User: The target is a Transposase IS200-like domain-containing protein from Gammaproteobacteria.

Target sequence: MTNIRRYPANNQPIFITAVCYRRKPILAGASEKELLLSVMREVKANITFRMLAYAVLDDHFHWLILPEPDNDFSGIVQSVKLRFTHRWKREHNANQPVTLWQRRFWDHLIRDTDDLHRHMDYIHYNPVKHRLVSDPAAYPWSSFLAHQAKGRYPKGWGVQQAPDSIKALNFE

Starting antibody Fv, numbered sequentially along each chain: VH: EVQLVQSGAEVKKPGSSVKVSCKASGYTFTDYYMHWVRQAPGQGLEWIGEINTKRGKTNYNQKFKDRATLTVDKSTSTAYMELSSLRSEDTAVYYCARGGERNTDFVADAIWGQGTLVTVSS VL: DIQMTQSPSSVSASVGDRVTITCKASQGIIFLFAWYQQKPGKSPKLLIYAKKYRQSGVPSRFSDSGSGTDFTLTISSLQPEDFATYFCQQDQNYPYTFGGGTKVEIK

A model of the two together, with the target as the first chain:
Amino acid sequence: MTNIRRYPANNQPIFITAVCYRRKPILAGASEKELLLSVMREVKANITFRMLAYAVLDDHFHWLILPEPDNDFSGIVQSVKLRFTHRWKREHNANQPVTLWQRRFWDHLIRDTDDLHRHMDYIHYNPVKHRLVSDPAAYPWSSFLAHQAKGRYPKGWGVQQAPDSIKALNFE
Amino acid sequence: EVQLVQSGAEVKKPGSSVKVSCKASGYTFTDYYMHWVRQAPGQGLEWIGEINTKRGKTNYNQKFKDRATLTVDKSTSTAYMELSSLRSEDTAVYYCARGGERNTDFVADAIWGQGTLVTVSS
Amino acid sequence: DIQMTQSPSSVSASVGDRVTITCKASQGIIFLFAWYQQKPGKSPKLLIYAKKYRQSGVPSRFSDSGSGTDFTLTISSLQPEDFATYFCQQDQNYPYTFGGGTKVEIK
């Protein structure tokens, strides 16, 4: 039996937005945000992909990922949704079926380096855009501090106003 | 602080095997991939492969796939690279290197071991 | 495999000189590109990652430019501690690959 693997795929980063069902703020609590990040670590342990940037908001999350060439990124997102729902139900003693996520998610194949940086900056500014913090550095459930520590963001970036590169953008 | 400490230099005969260790400290070992890279004398760097330290899943450079074996011991926070059927051209310094932090695989933080010289001579 | 072709293979320079090193990838690199410095007997040290991420403690005289397939590392005013070998790397596609290196030597 011969399996034809995918043709050699260009490795392109993918921007993803996943939204809670009817935009309910099921991720508003710190414990739910930490649960989602724990689920992401579990999925990364089982499925190979690169997490380049993320932010977990109250009713959605954003990722910038680089899947392995033969991995289906839809499968990665679905694994996170399913594992989160399973663990959420266990922690809330919910025995009945529950819908926590919109069925579809949004994705954008990153075209070039400028496009990648715009989406990354959008991710890292998103908690300020949603008025969860006034300083991206104060938000614990994003990759901002990791990228700032590596030189992406000067002190004060995004504090008083949206950077010009992203202020008109809406990827949610 | 974060450190990767490798085993000492080795001298091997052609046809034998070598197993290099890399002990990690200062961070949660299973949260990061471990990479192995080698450098022959006077030459550039060559990526051997990577291992998921939590699950043991590996990705190898095809050049080494039949001879290299990457493993981990989670209880001692130690990664291992074994290279079999050694030849003189396998003489090189072998490095382990850790990837990025937290929930990102952004590798900019590239913490490297000190290197292990493996000499293959008849 | 993405081949990384570095030039020149060596350069002789004096303290204070501006040095440029180029790296050409056989396929486009969107983001996951790095420059390393290596001194004799030492492990590689990451200088700049993903074009603009200068690592902590790396002097501002190190900068990079380029996109797509063509990348450049620039040392604006060479210092005595900068005499070393420099490598580019991509980690976008398996296998991860390095350039052949550029040795910067004192003239």
């Amino acid at each position: 039996m011969t399996n034809i693997r995918r043709y050699p795929a260009n490795n392109q980063p993918i921007f993803i937005t996943a939204v809670c069902y009817r935009r309910k703020p099921i991720l508003a609590g710190a414990s739910e945000k930490e649960l989602l990040l724990s689920v992401m670590r579990e999925v990364k342990a089982n499925i190979t992909f690169r997490m380049l940037a993320y932010a977990v908001l109250d009713d959605h999350f954003h990722w910038l990922i680089l899947p392995e060439p033969d991995n289906d990124f839809s499968g990665i997102v679905q694994s996170v949704k399913l594992r989160f729902t399973h663990r959420w139900k266990r922690e809330h003693n919910a025995n009945q079926p529950v819908t926590l996520w919109q069925r579809r998610f949004w994705d954008h194949l990153i075209r070039d380096t400028d496009d990648l940086h715009r989406h990354m900056d959008y991710i890292h500014y998103n908690p300020v855009k949603h008025r969860l913090v006034s300083d991206p550095a104060a938000y614990p459930w994003s990759s901002f501090l990791a990228h700032q520590a590596k030189g992406r963001y000067p002190k004060g970036w995004g504090v008083q106003q949206a950077p010009d590169s992203i202020k008109a953008l809406n990827f949610e | 602080e974060v450190q990767l400490v490798q085993s000492g230099a080795e001298v091997k005969k052609p046809g034998s095997s070598v197993k290099v260790s890399c002990k990690a400290s200062g961070y949660t070992f299973t949260d990061y991939y471990m990479h192995w890279v080698r450098q022959a004398p006077g030459q550039g760097l060559e990526w051997i492969g990577e291992i998921n330290t939590k699950r043991g899943k590996t990705n190898y450079n095809q050049k080494f796939k039949d001879r290299a074996t990457l493993t981990v011991d989670k209880s001692t926070s130690t990664a291992y690279m074994e290279l079999s059927s050694l030849r003189s051209e396998d003489t090189a310094v072998y490095y382990c290197a850790r990837g990025g932090e937290r929930n990102t695989d952004f590798v900019a933080d590239a913490i490297w071991g000190q290197g292990t010289l493996v000499t293959v001579s008849s | 495999d993405i081949q990384m072709t570095q030039s020149p293979s060596s350069v002789s320079a004096s303290v204070g000189d501006r040095v440029t090193i180029t790296c050409k990838a056989s396929q486009g690199i969107i983001f996951l590109f790095a420059w390393y410095q290596q001194k004799p007997g030492k492990s590689p040290k990451l200088l700049i990652y993903a074009k603009k991420y200068r690592q902590s403690g790396v002097p501002s005289r190190f900068s990079d430019s380029g996109s797509g397939t063509d990348f450049t590392l620039t040392i604006s005013s060479l210092q005595p501690e900068d005499f070393a070998t420099y490598f580019c790397q991509q980690d976008q596609n398996y296998p991860y690959t390095f350039g052949g290196g550029t040795k910067v030597e004192i003239k």

Expert: All structures and outcomes here are computed predictions, not laboratory measurements.

User: Is heavy Arg55Asn with light Tyr53His an upgrade over the starting template?

Expert: No, it's a large predicted downgrade. In the template, heavy Arg55 rests against target Ala45 and Asn46, while light Tyr53 hydrogen-bonds to target His147 and lies against Lys150 and Arg152. The new design cannot be placed reliably, so its contacts are unknown, and neither mutation can be blamed alone.

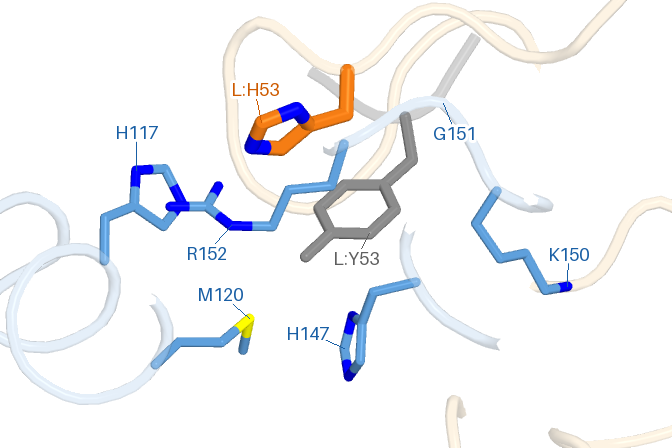
Light Tyr53His is shown with the old side chain gray, the new one orange, and target residues including His147, Lys150 and Arg152 blue. Here and below, any dashes link polar atoms that lie close in one sampled model; some don't hold up in repeat predictions, and the text doesn't count them.

User: Predict the outcome of heavy Asp105Thr on complex formation.

Expert: Complex formation is predicted to be strongly disfavoured. This CDR-H3 aspartate forms a salt bridge with target Lys44, and its backbone hydrogen-bonds to Arg50 and Met51. The threonine design has no dependable pose, but losing the negative charge plausibly loosens this anchor.

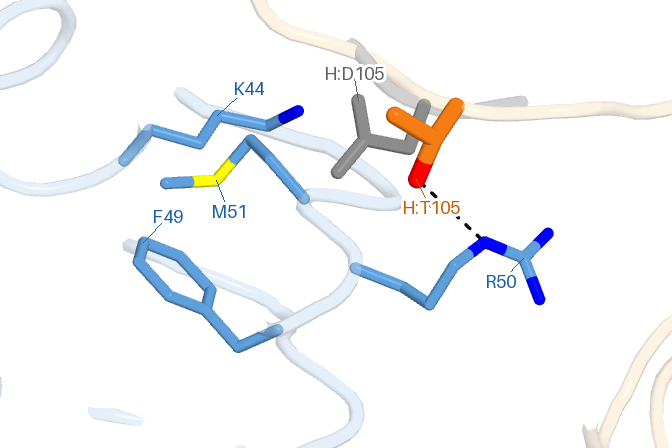
Heavy Asp105Thr is shown with target Lys44, Arg50 and Met51.

User: How would heavy Tyr33Pro with light Gln27Ser change the interaction?

Expert: They are expected to strengthen it, and this design becomes the template. Heavy Tyr33 in CDR-H1 only grazes target Lys44 and Thr48. Proline makes no lasting contact, nor does either residue at light 27. Elsewhere, heavy Glu101 gains a salt bridge to target Lys150 and heavy Asn103 a hydrogen bond to target Tyr54, though some CDR-L1 packing goes. The benefit seems indirect and cannot be assigned to either mutation.

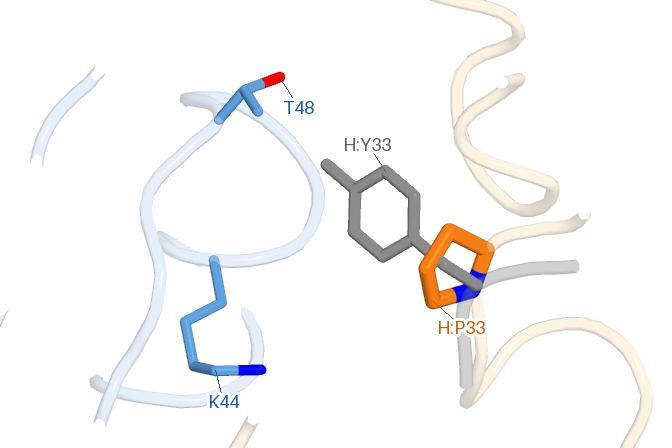
Heavy Tyr33Pro is shown with target Lys44 and Thr48.

User: How should heavy Arg102Lys rank against the template?

Expert: Far above it in predicted binding, so the template now includes it. The CDR-H3 arginine presses against target Arg41, putting two positive charges together. Lysine is also positive but only brushes target Arg41 and Lys44, which probably eases the repulsion. Light Ile30, Phe31 and Leu32 gain packing, while heavy Asn103 loses hydrogen bonds.

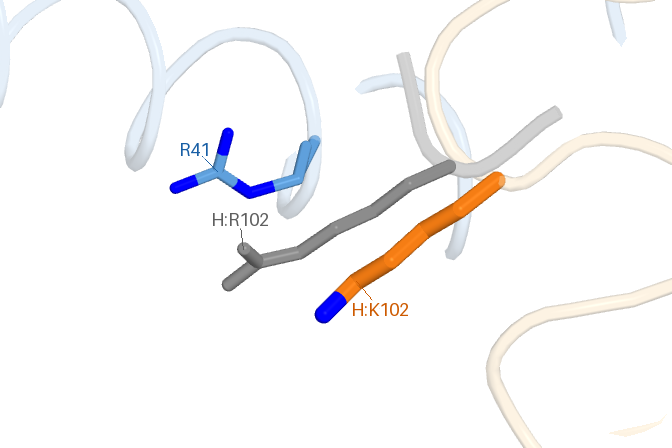
Heavy Arg102Lys is shown with target Arg41.

User: What's the likely effect of light Phe31Asn?

Expert: Likely a large loss in predicted binding. This CDR-L1 phenylalanine covers a hydrophobic patch of target Leu52, Leu116 and Met120, whereas asparagine touches only Thr113. A small polar amide presumably cannot replace the ring's nonpolar surface.

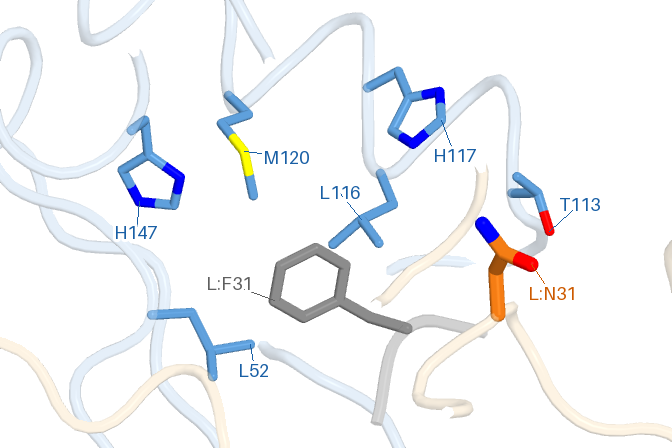
Light Phe31Asn is shown with target Leu52, Thr113, Leu116 and Met120.

User: Gain, loss or no change from heavy Lys57Ile with heavy Thr104Ala?

Expert: A large predicted loss. Heavy Lys57 in CDR-H2 forms salt bridges with target Glu68 and Asp70; isoleucine gives these up and leans on Asn46. Heavy 104 only skims the target as threonine or alanine. The lost charge pairs are the likelier cause, though the mutations are not separated.

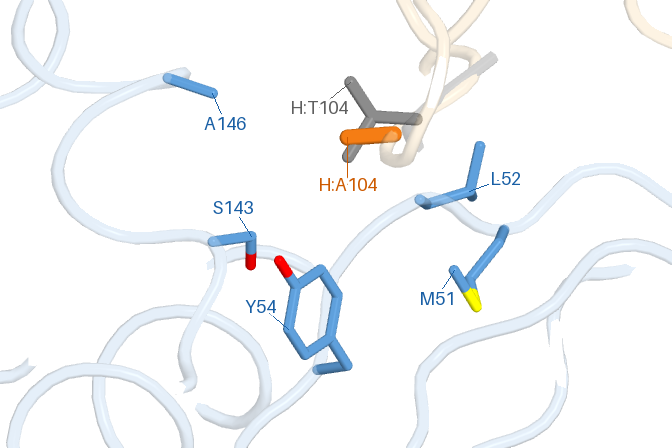
Heavy Thr104Ala is shown with target Met51, Leu52 and Ser143.

User: Is light Ile30Thr an upgrade over the template?

Expert: No, it's a predicted downgrade. The CDR-L1 isoleucine nestles among target Pro13, Ile110, Asp112 and Leu116, and its backbone hydrogen-bonds to Thr113. Threonine holds no stable contact, suggesting it is too small or polar for this site.

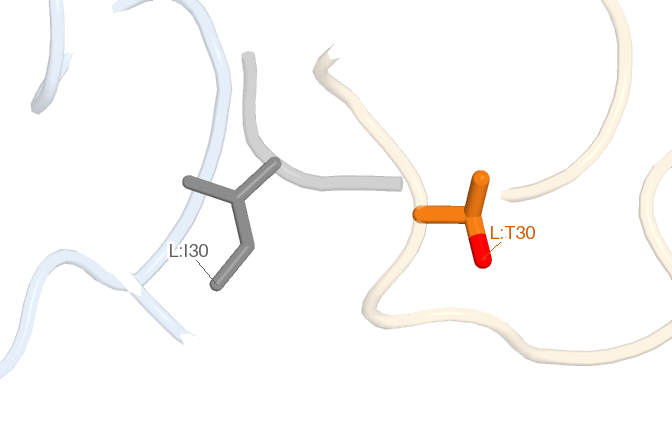
Light Ile30Thr is shown with the old binder laid onto the new pose and no target residue near enough to draw.

User: Predict the outcome of heavy Thr104Trp on complex formation.

Expert: It is predicted to be disfavoured. Threonine sits loosely by target Met51, Leu52, Tyr54, Ser143 and Ala146, and tryptophan packs more closely against Met51 and Ala146. However, light Leu32 loses its packing with target Arg50, and light Tyr49 its hydrogen bond to target Lys150. Accommodating the bulky ring may cost more than it adds.

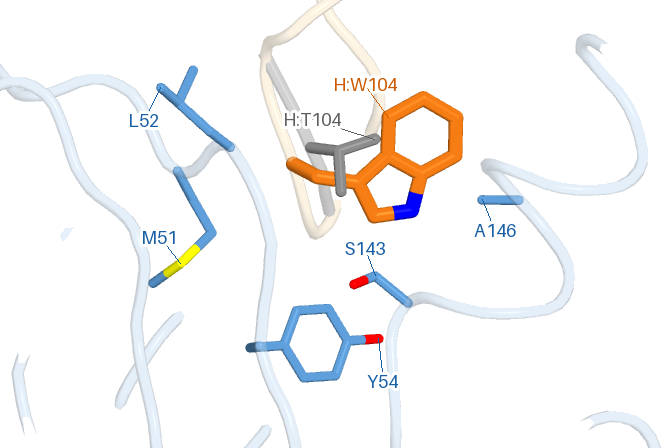
Heavy Thr104Trp is shown with target Met51, Tyr54 and Ala146.

User: How would light Phe31Tyr with light Lys52Leu change the interaction?

Expert: They are expected to weaken it greatly. The pose shifts, and the ring leaves target Leu52, Leu116 and Met120 for Gln12, Pro13, Ile110 and Asp112, hydrogen-bonding to the target backbone. Light 52 in CDR-L2 has only glancing contacts before and after. Heavy Lys57 loses its salt bridge to target Glu68. Either mutation could drive the shift.

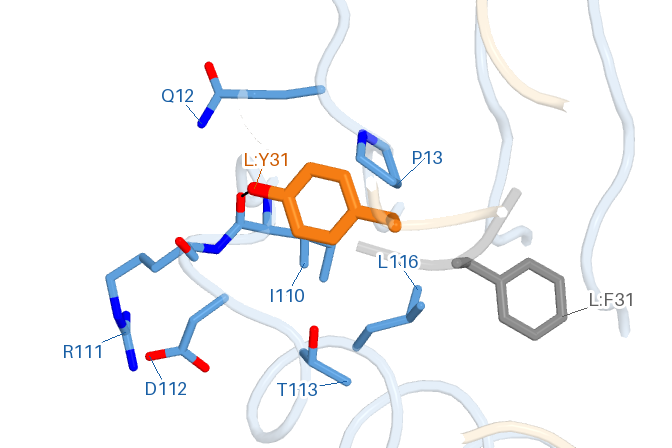
Light Phe31Tyr is shown with target Gln12, Pro13, Ile110 and Asp112.

User: How should light Ile30Leu with light Asp91Glu rank against the template?

Expert: Far below it in predicted binding. Leucine still meets target Pro13 and Asp112 but loses Ile110, Leu116 and the backbone bond to Thr113. In CDR-L3, glutamate keeps aspartate's salt bridge to target Arg50 but not its backbone hydrogen bond. Both mutations conserve chemistry, so branching or length probably matters at one or both sites.

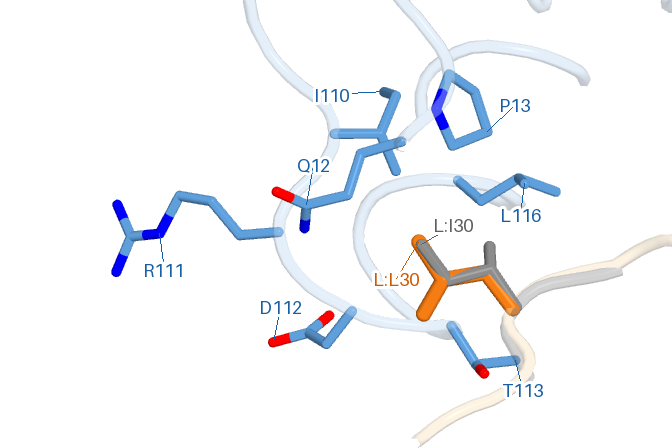
Light Ile30Leu is shown with target Pro13, Ile110, Asp112 and Leu116.

User: What's the likely effect of light Tyr53Phe?

Expert: Likely a large loss in modelled binding. The CDR-L2 ring still lies against target His147, Lys150 and Arg152, but the hydrogen bond to His147 disappears. Heavy Asp105 also loses its salt bridge to target Lys44, so the hydroxyl may help position the wider interface.

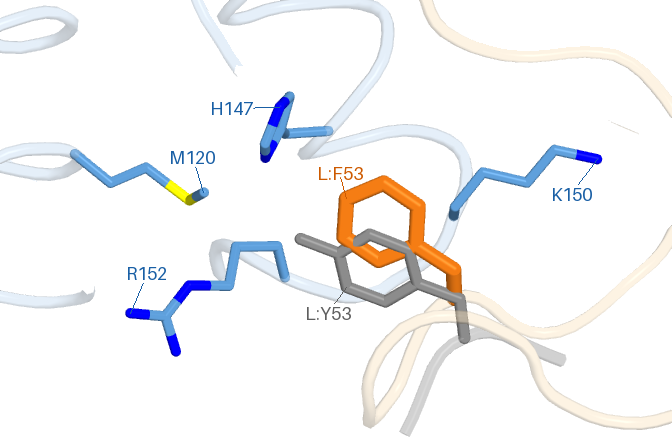
Light Tyr53Phe is shown with target His147, Lys150 and Arg152.

User: Gain, loss or no change from heavy Ala108Ser with light Phe31Tyr?

Expert: A large computed loss. Serine gives up alanine's faint contact with target Arg50, while tyrosine keeps phenylalanine's place on Leu52, Leu116 and Met120. Light Tyr49 moves from target Lys150 to Arg50. A hydroxyl may suit the hydrophobic patch poorly, which would fit both light Tyr31 designs, but neither isolates it.

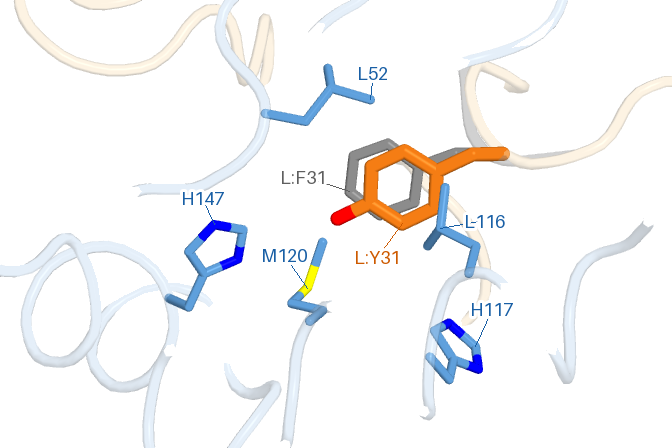
Light Phe31Tyr is shown with target Leu52, Leu116 and Met120.

User: Is heavy Asp105Leu with heavy Ala108Tyr an upgrade?

Expert: No, it's a steep predicted downgrade. Leucine loses aspartate's bonds to target Lys44, Arg50 and Met51, and merely grazes Tyr54 and Ser143. Tyrosine reaches target Lys150, which loses its contacts with heavy Glu101 and light Tyr49. Heavy Asp105Thr also fares badly, which points to the missing aspartate, though tyrosine may contribute.

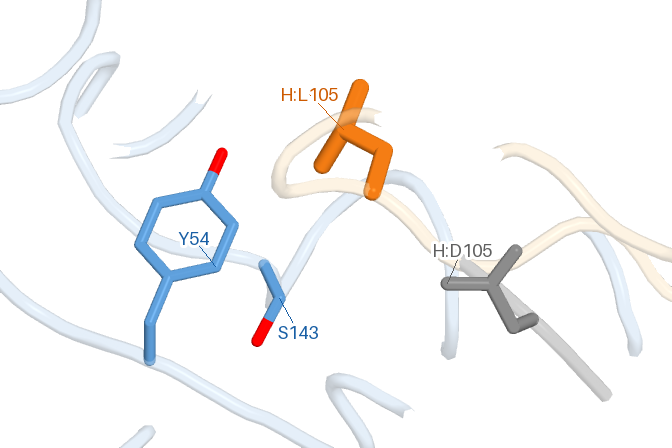
Heavy Asp105Leu is shown with target Tyr54 and Ser143, the old binder laid onto the new pose.

User: Predict the outcome of heavy Ala108Gln with light Arg54Thr.

Expert: Complex formation is predicted to be disfavoured. Heavy 108 in CDR-H3 trades a faint contact with target Arg50 for one with Lys150, which light 54 brushes before and after. These contacts do not explain the loss.

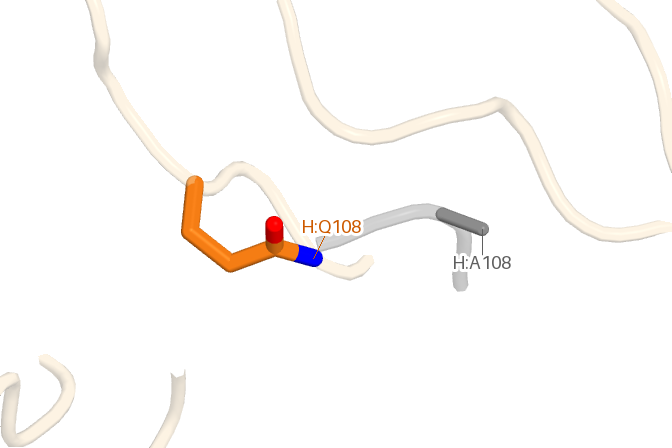
Heavy Ala108Gln is shown with the old binder laid onto the new pose and no target residue within drawing range.

User: Which design is best overall?

Expert: The template carrying heavy Tyr33Pro, heavy Arg102Lys and light Gln27Ser. It has a confidently modelled interface and is predicted to bind far better than the start.

Its sequence: VH: EVQLVQSGAEVKKPGSSVKVSCKASGYTFTDYPMHWVRQAPGQGLEWIGEINTKRGKTNYNQKFKDRATLTVDKSTSTAYMELSSLRSEDTAVYYCARGGEKNTDFVADAIWGQGTLVTVSS VL: DIQMTQSPSSVSASVGDRVTITCKASSGIIFLFAWYQQKPGKSPKLLIYAKKYRQSGVPSRFSDSGSGTDFTLTISSLQPEDFATYFCQQDQNYPYTFGGGTKVEIK

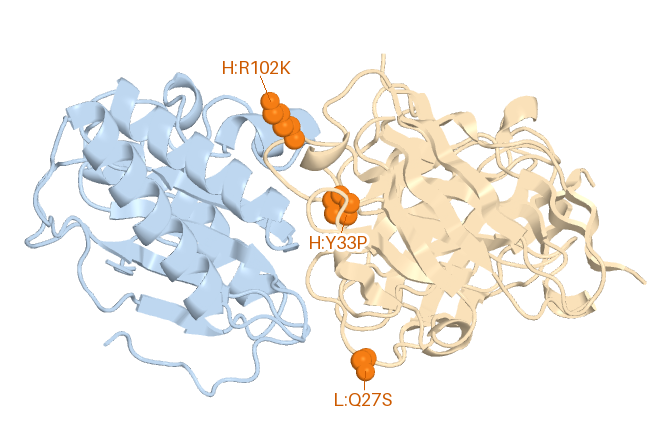
The whole final complex is shown with the target pale blue, the binder pale orange and the side chains that differ from the start as orange spheres.

User: What does this target want from a binder?

Expert: The predictions favour well-fitted nonpolar side chains in CDR-L1: light Ile30 against target Pro13, Ile110 and Leu116, and light Phe31 over target Leu52, Leu116 and Met120. They also favour light Tyr53, with its hydroxyl bonded to target His147.

Complementary charges complete the modelled interface. Heavy Asp105 pairs with target Lys44. Heavy Lys57 pairs with target Glu68 and Asp70, and light Asp91 with target Arg50, although the evidence for these two comes from double mutations.

The predictions argue against crowding target Arg41 with arginine at heavy 102, where lysine does better. They also disfavour polar residues at light 30 or 31, tryptophan at heavy 104 and, less certainly, anything larger than alanine at heavy 108.